# Mutating a minibinder against UPF0235 protein EPN97_10845

The target was UPF0235 protein EPN97_10845, from Alphaproteobacteria.

Target sequence: MPFKIHKQGVTVNVRLTPGARHDGIAGVVDAGDGKKALKISVRSPPEDGKANKELLALLAQEWGLPKSAFSLLSGDTNRQKVVLVAGDGQALFAQLAAWSASLD

Starting binder sequence: DPESSRISLREFFERLFIIVRQFPEELKEKAGDEEVERAVERHLRNAKSEFRRASGNSGYITRAQLREIFEAMKARMRRELEQ

Co-folded model of the target and the binder:
């Protein structure tokens, strides 16, 4: 799972590709050391936090959650990122786990 | 809608979400976060496997198969809570 329960919500491991032709969630990939990540493409370039901002907006839209619940815990200048989704951690984990299981 | 009797993997998990969301509530007083993660992952994996077995090459299941899989999942969850 690219998700873990956090005391403030859920963390999401992300592998981001900025400057892509299309936005999209490509699925779950291996991120090394037995860890999983969501592979995500955004059209925005990496400069000035544009790709990060588009990443958070894309996830908020995909999961039907407010953008204000999303923040970047790590990977500000790195393609490997950790996103925090604020909320009830156990409930959010179940929601996101079920969503990721629907991915083929 | 009669055509909705052909339930895809995506629709299956959209409907399963209600059941899975309730599971952490029932475990709240008994388990830590890591145990909840493992339990959710296990039940989702089993449900996906049951869908794949029932759907075979078609990639779809019927409403009757959906109900059977969901009732079996709920029974497993209840057994785990009793232990």

All structures here were predicted, and the binding outcomes were computed from them rather than measured.

## The two helices facing the target

The first mutant combined Phe13Lys and Val36Gln. The binder's Phe13, in helix 1, had rested on target Ala101 and Ser102, and its Val36, in helix 2, on target Ile5 and Gln90. With both mutations in place, predicted binding fell sharply. No reliable bound arrangement emerged, perhaps because charged and polar groups are costly to bury in place of hydrophobic ones. The starting sequence remained the working design.

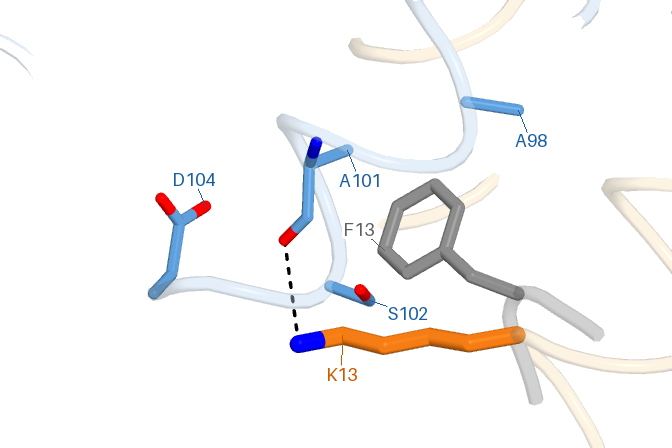
Phe13Lys is shown with target Ala98, Ala101, Ser102 and Asp104, the old side chain in gray, the new in orange and the target residues in blue. Throughout, dashed lines are the polar contacts of just the one model drawn; the discussion ignores those that don't recur across predictions.

Phe17Gln, Arg21Ala and Glu25Gln altered helix 1, where Phe17 had contacted target Gln95, Arg21 had grazed target Ala94, and Glu25 had sat near target Asp88. This mutant was predicted to bind more strongly and became the working design. Gln17 met target Ala98 and Trp99, Ala21 made only light contact, and Gln25 had no steady partner. Binder Lys48 also gained a salt bridge to target Asp104. Removing a negative charge near Asp88 plausibly eased repulsion, although no mutation was isolated.

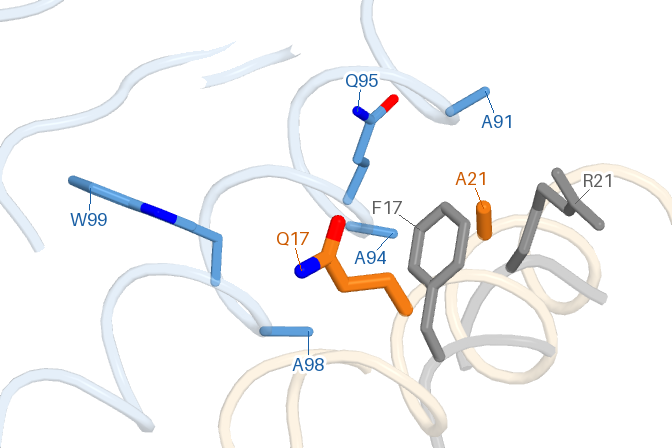
Phe17Gln and Arg21Ala are shown with target Ala91, Ala94, Gln95, Ala98 and Trp99.

Next came Ala21Leu, Ala31Val and Glu37Leu. Ala21 had skimmed target Ala91, Ala94 and Gln95, and loop residue Ala31 had brushed target Gln90. Glu37 had lain against target Ile5 and Phe93, with a salt bridge to target Lys4 and a hydrogen bond to the Ile5 backbone. The predicted result was a large loss. The binder could not be placed confidently, possibly because a leucine side chain can make neither polar bond.

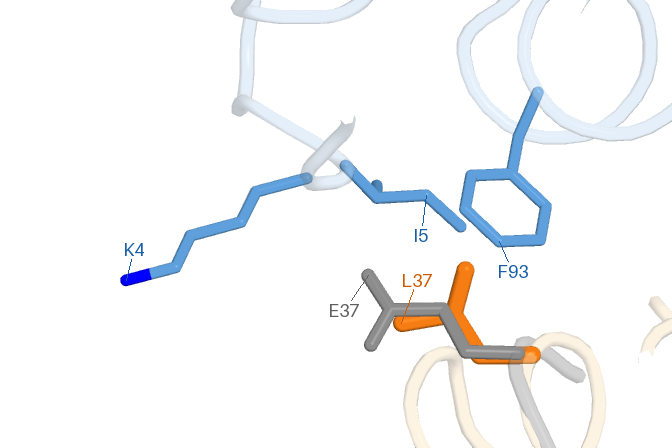
Glu37Leu is shown with target Lys4, Ile5 and Phe93.

Val36Leu and Glu41His changed helix 2, where Val36 had touched target Ile5 and Gln90, and Glu41 target Met1 and Phe93. The pair weakened the modelled interaction. Leu36 kept only Gln90 and His41 only Met1, suggesting a poorer fit to the target's hydrophobic Ile5 and Phe93.

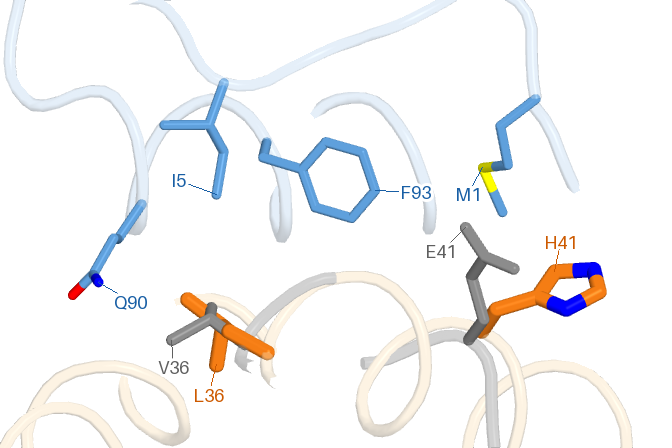
Val36Leu and Glu41His are shown with target Met1, Ile5, Gln90 and Phe93.

Leu9Phe, Ala21Ser and Glu37Asp followed. Leu9 had grazed target Ser102 and Asp104, Ala21 had skimmed the target helix, and Glu37 had bonded to target Lys4 and Ile5. With these mutations, computed binding dropped steeply, and no dependable pose was found. Aspartate keeps the charge but is one carbon shorter, so reach may have mattered.

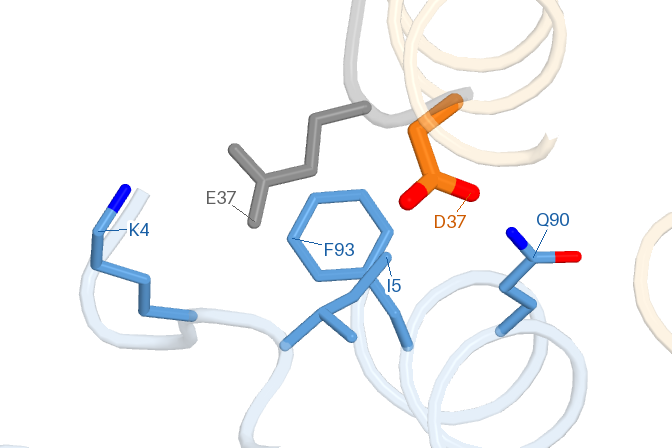
Glu37Asp, laid onto the earlier design's pose, is shown with target Lys4, Ile5, Gln90 and Phe93.

## Around the target's Gln90 and Gln95

Gln17Ala and Pro24Ala replaced two helix 1 residues: Gln17 had lain against target Ala98 and Trp99, and Pro24 against target Gln90 and Ala94. Carrying both, the binder formed a far stronger predicted interaction and became the working design. Ala17 only brushed target Gln95 and Ala98, while Ala24 kept Gln90. Binder Leu9 and Ala21 settled onto target Ser102 and Ala91, respectively, and binder Gln25 hydrogen-bonded to target Asp88. Meanwhile, binder Val36 lost Gln90, and binder Glu37 lost its salt bridge to target Lys4. Alanine is small and favors helices, whereas proline disrupts them, so helix 1 may have seated more evenly.

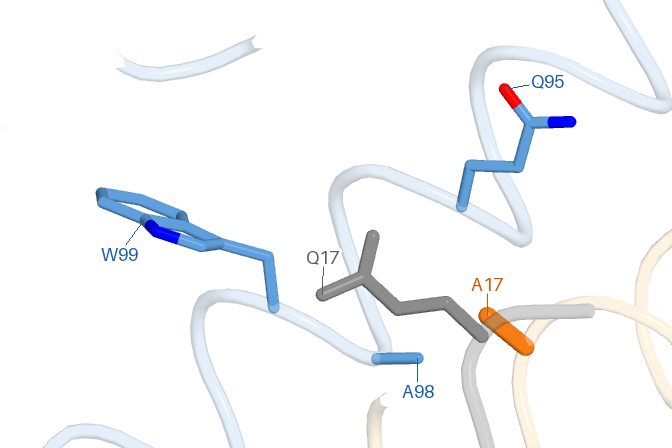
Gln17Ala is shown with target Gln95, Ala98 and Trp99.

Ala24Asn and Lys28Leu changed two residues that had both touched target Gln90. The prediction was a large loss. Both replacements still reached Gln90, but binder Ala21 and Gln25 left target Ala91, and the hydrogen bond to target Asp88 disappeared. Asparagine, larger and less suited to helices than alanine, may have unsettled this stretch.

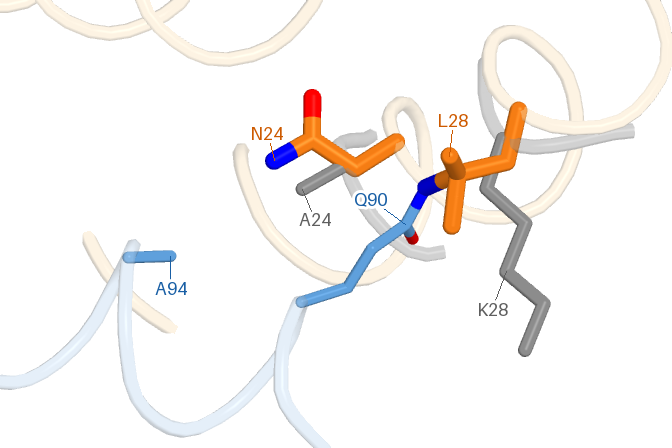
Ala24Asn and Lys28Leu are shown with target Gln90 and Ala94.

Ala17Arg and Val20Phe enlarged Ala17, which had brushed target Gln95 and Ala98, and Val20, which had covered target Ala94. Together they weakened predicted binding. Arg17 contacted Gln95, Phe20 kept Ala94, and binder Lys28 gained a salt bridge to target Asp88. These contacts did not explain the loss, though bulk between close helices could have been costly.

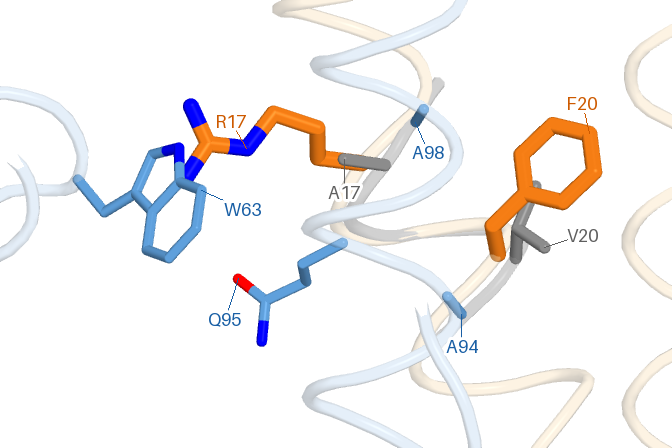
Ala17Arg and Val20Phe are shown with target Trp63, Ala94, Gln95 and Ala98.

## From the outer surface to the middle of the interface

Lys30Gln in helix 1, Ile61Val in a loop and Glu82Ala in helix 3 changed residues with no lasting target contact. With all three in place, predicted binding stayed about level. The replacements made no steady contact either, which probably explained the tolerance, and they were not carried forward.

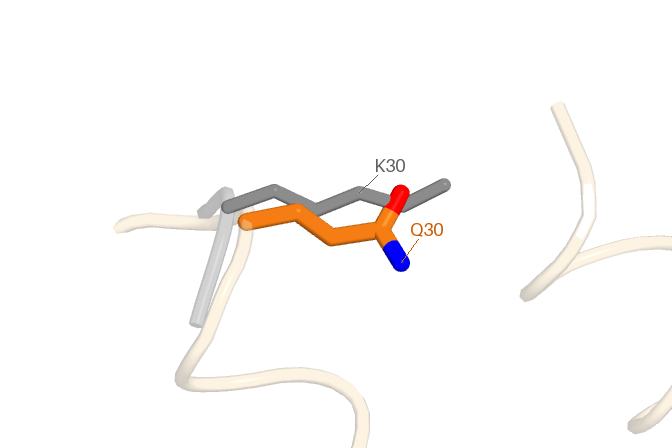
Lys30Gln is shown with no target residue near enough to draw.

Phe13Tyr, Ala24Val and Glu37Leu came together. Phe13 had covered target Ala98, Ala101 and Ser102, Ala24 had met target Gln90, and Glu37 had contacted target Phe93 and bonded to the target's Ile5 backbone. The mutant's modelled interaction was far weaker than the working design's, with no trustworthy pose. Losing that backbone bond was again a possible cause, as was crowding at positions 13 and 24.

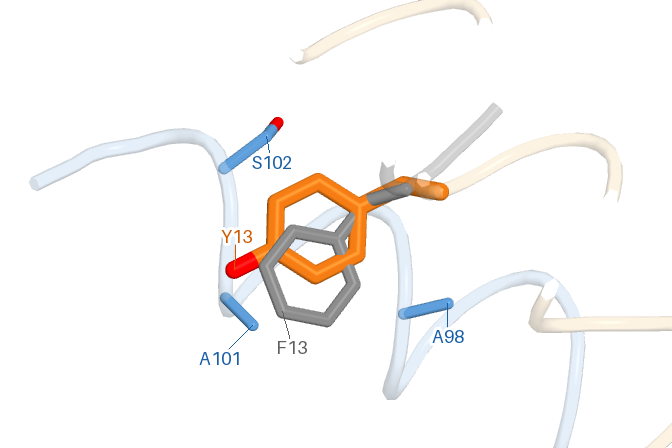
Phe13Tyr is shown with target Ala98, Ala101 and Ser102.

Another mutant carried Leu9Lys, Ala17Arg and Glu37Lys. Leu9 had touched target Ser102, Ala17 had grazed target Gln95 and Ala98, and Glu37 had held target Ile5 and Phe93. The computed outcome was a large loss. Lys9 and Arg17 hydrogen-bonded to the target backbone at Asp104 and Trp63, respectively, but Lys37 kept only Phe93. Binder Val36 also left Ile5, and binder Lys48 lost its bond to target Ala101. The new bonds apparently could not make up for those lost.

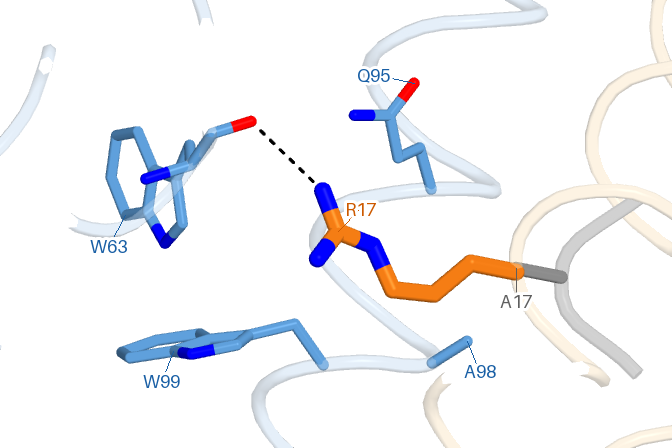
Ala17Arg is shown with target Trp63, Gln95, Ala98 and Trp99.

Leu44Ala and Lys48Glu lay further along helix 2. Leu44 had covered target Ala97 and Ala98, while Lys48 had bonded to the target's Ala101 backbone and paired with its Asp104. With both changed, predicted binding fell sharply. Ala44 had no steady contact, Glu48 made only glancing ones, and binder Arg52 also lost its salt bridge to Asp104. A hydrophobic gap and charge repulsion were both likely contributors.

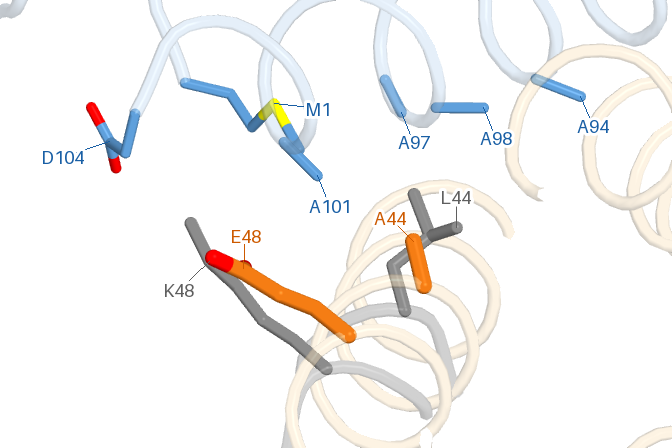
Leu44Ala and Lys48Glu are shown with target Met1, Ala94, Ala97, Ala98, Ala101 and Asp104.

Arg10Lys, Ala17Asn and Leu44Gln followed. Arg10 had brushed target Ser102, Ala17 had grazed target Gln95 and Ala98, and Leu44 had rested on target Ala97 and Ala98. This binder was predicted to interact far more weakly. Asn17 hydrogen-bonded to the target backbone at Gln95, and Gln44 at Ala94 and Ala98, while binder Asp33 lost its bond to target Gln90. Burying polar amides against this alanine-rich surface may have cost more than their bonds returned.

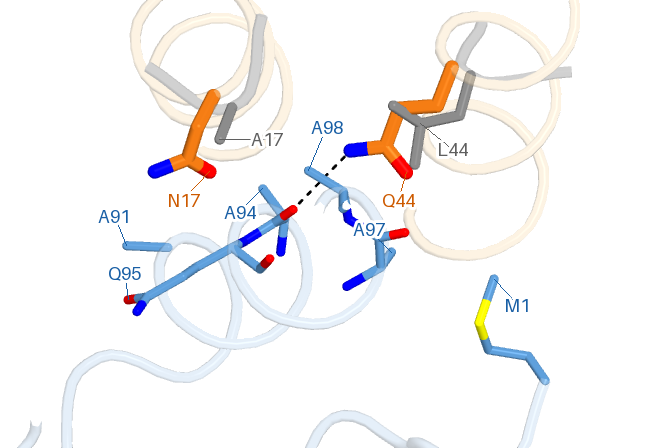
Leu44Gln and Ala17Asn are shown with target Met1, Ala91, Ala94, Gln95, Ala97 and Ala98.

## The edges of the interface

Glu41Val and Arg52Lys changed residues that had contacted target Met1 and Asp104, respectively. They left the modelled interaction essentially unchanged and were not kept. Val41 touched target Met1 and Phe93, and Lys52 preserved the salt bridge, suggesting that either positive side chain could serve there.

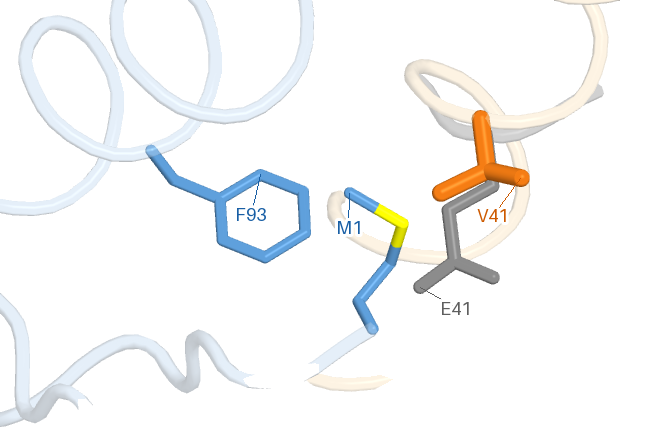
Glu41Val is shown with target Met1 and Phe93.

Ala24Val and Lys28Glu again replaced two neighbors of target Gln90. The prediction was a loss. Both retained that contact and helix 2 gained others, but binder Phe13 left target Ala98, binder Ala21 left target Ala91, and the hydrogen bond to target Asp88 broke. Branched valine may have shifted helix 1, or Asp88 may have repelled the new glutamate.

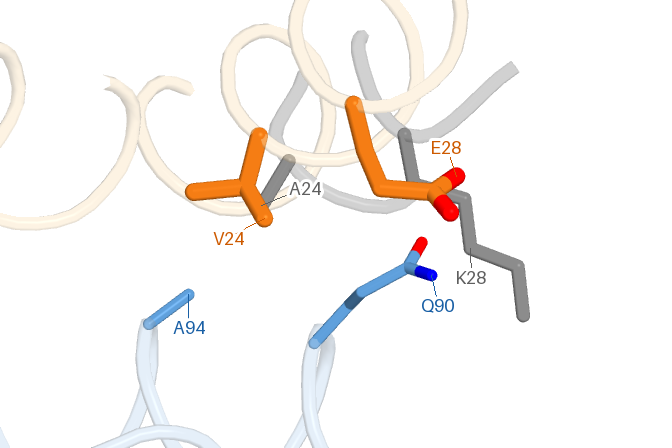
Ala24Val and Lys28Glu are shown with target Gln90 and Ala94.

Leu9Lys, Ala21Gly and Val40Ala spanned both helices. Leu9 had touched target Ser102, Ala21 target Ala91, and Val40 target Phe93 and Ala94. With these in place, predicted binding held roughly steady, and the working design was retained. Lys9 hydrogen-bonded to the Ser102 backbone, Gly21 made only faint contacts, and Ala40 kept just Phe93. Gains and losses may have cancelled.

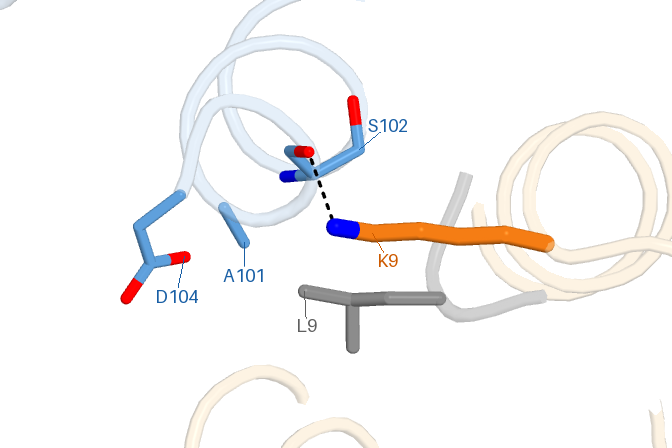
Leu9Lys is shown with target Ala101, Ser102 and Asp104.

Ala17Val came with Asp33Asn. Ala17 had skimmed target Gln95 and Ala98, while Asp33 had touched target Ile5 and hydrogen-bonded to target Gln90. The predicted interaction roughly matched that of the working design, and neither mutation was kept. Val17 leaned on Gln95, and Asn33 kept Ile5 without the hydrogen bond, which seemed dispensable in this combination.

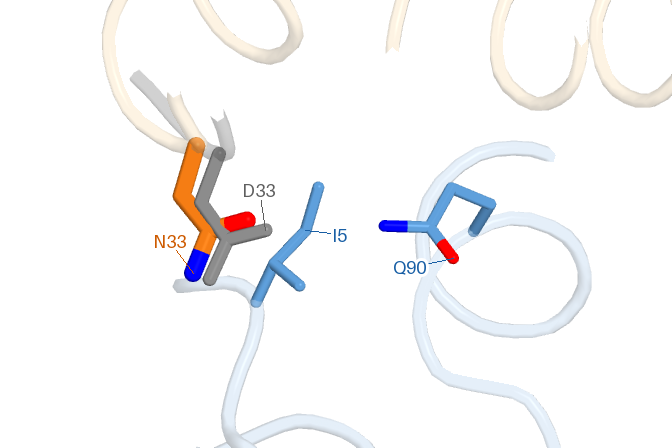
Asp33Asn is shown with target Ile5 and Gln90.

Ala24Ser and Lys48Arg sat far apart, Ala24 having met target Gln90, and Lys48 target Ala101 and Asp104. The computed result was a loss. Ser24 bonded to the Gln90 backbone, but helix 1 lost its contacts with target Ala91 and its bond to target Asp88. Arg48 kept the salt bridge but not the Ala101 backbone bond. Either change could have been responsible.

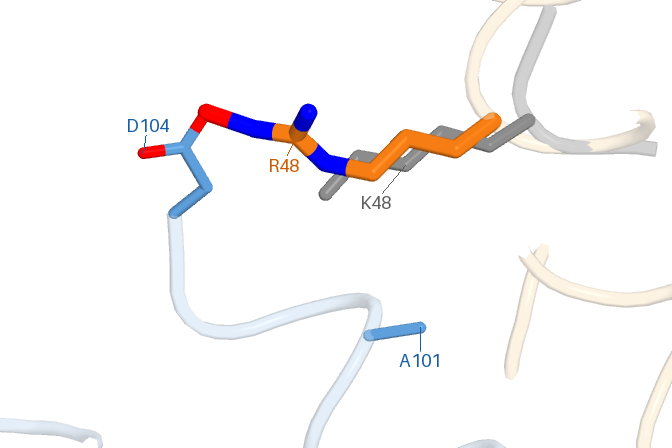
Lys48Arg is shown with target Ala101 and Asp104.

Phe13Thr was paired with Gln25Phe. Phe13 had spanned target Ala98, Ala101 and Ser102, while Gln25 had touched target Ala91 and hydrogen-bonded to target Asp88. The pair greatly weakened predicted binding. Thr13 no longer reached Ala98, Phe25 merely grazed Asp88, and binder Arg52 lost its salt bridge. Threonine probably covered too little surface, and phenylalanine could not replace the amide's hydrogen bond.

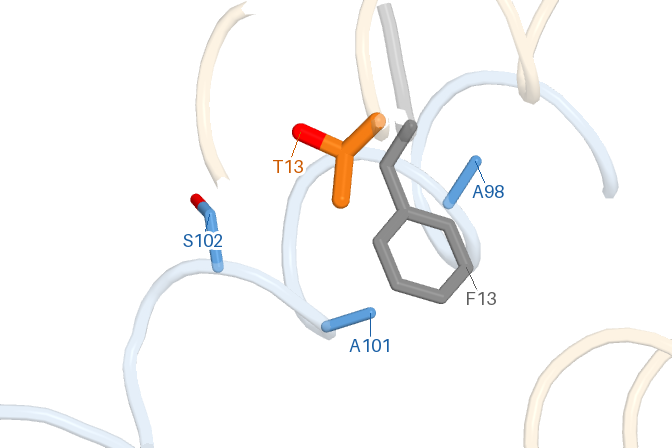
Phe13Thr is shown with target Ala98, Ala101 and Ser102.

## The whole interface

The best design carried Phe17Ala, Arg21Ala, Pro24Ala and Glu25Gln. It had a confidently modelled interface and was predicted to bind far better than the start.

Final binder sequence: DPESSRISLREFFERLAIIVAQFAQELKEKAGDEEVERAVERHLRNAKSEFRRASGNSGYITRAQLREIFEAMKARMRRELEQ

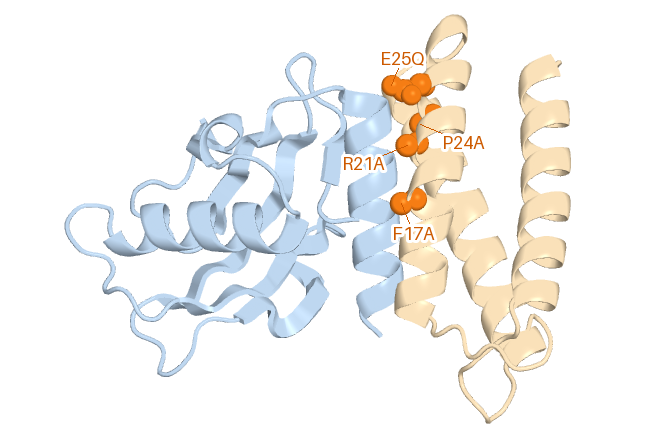
The final complex is shown with the target in pale blue, the binder in pale orange and the side chains that differ from the start as orange spheres.

The predictions favored hydrophobic cover for the target's alanine-rich helix, supplied by binder Phe13, Val20, Val40 and Leu44, with binder Val36 against target Ile5. Along helix 1, they favored alanine at positions 17, 21 and 24, though valine at 17 and glycine at 21 were tolerated. The preferred polar contacts joined binder Gln25 to target Asp88, binder Glu37 to the target's Ile5 backbone, and binder Lys48 to the target's Ala101 backbone and Asp104. Either arginine or lysine at binder position 52 also paired with Asp104.

Because mutations came in groups, these preferences remained inferences. The predictions disfavored mutants that replaced binder Phe13, Glu37 or Leu44, put very bulky residues at 17 and 20, used anything larger than alanine at 24, or placed a negative charge near target Asp88 or Asp104.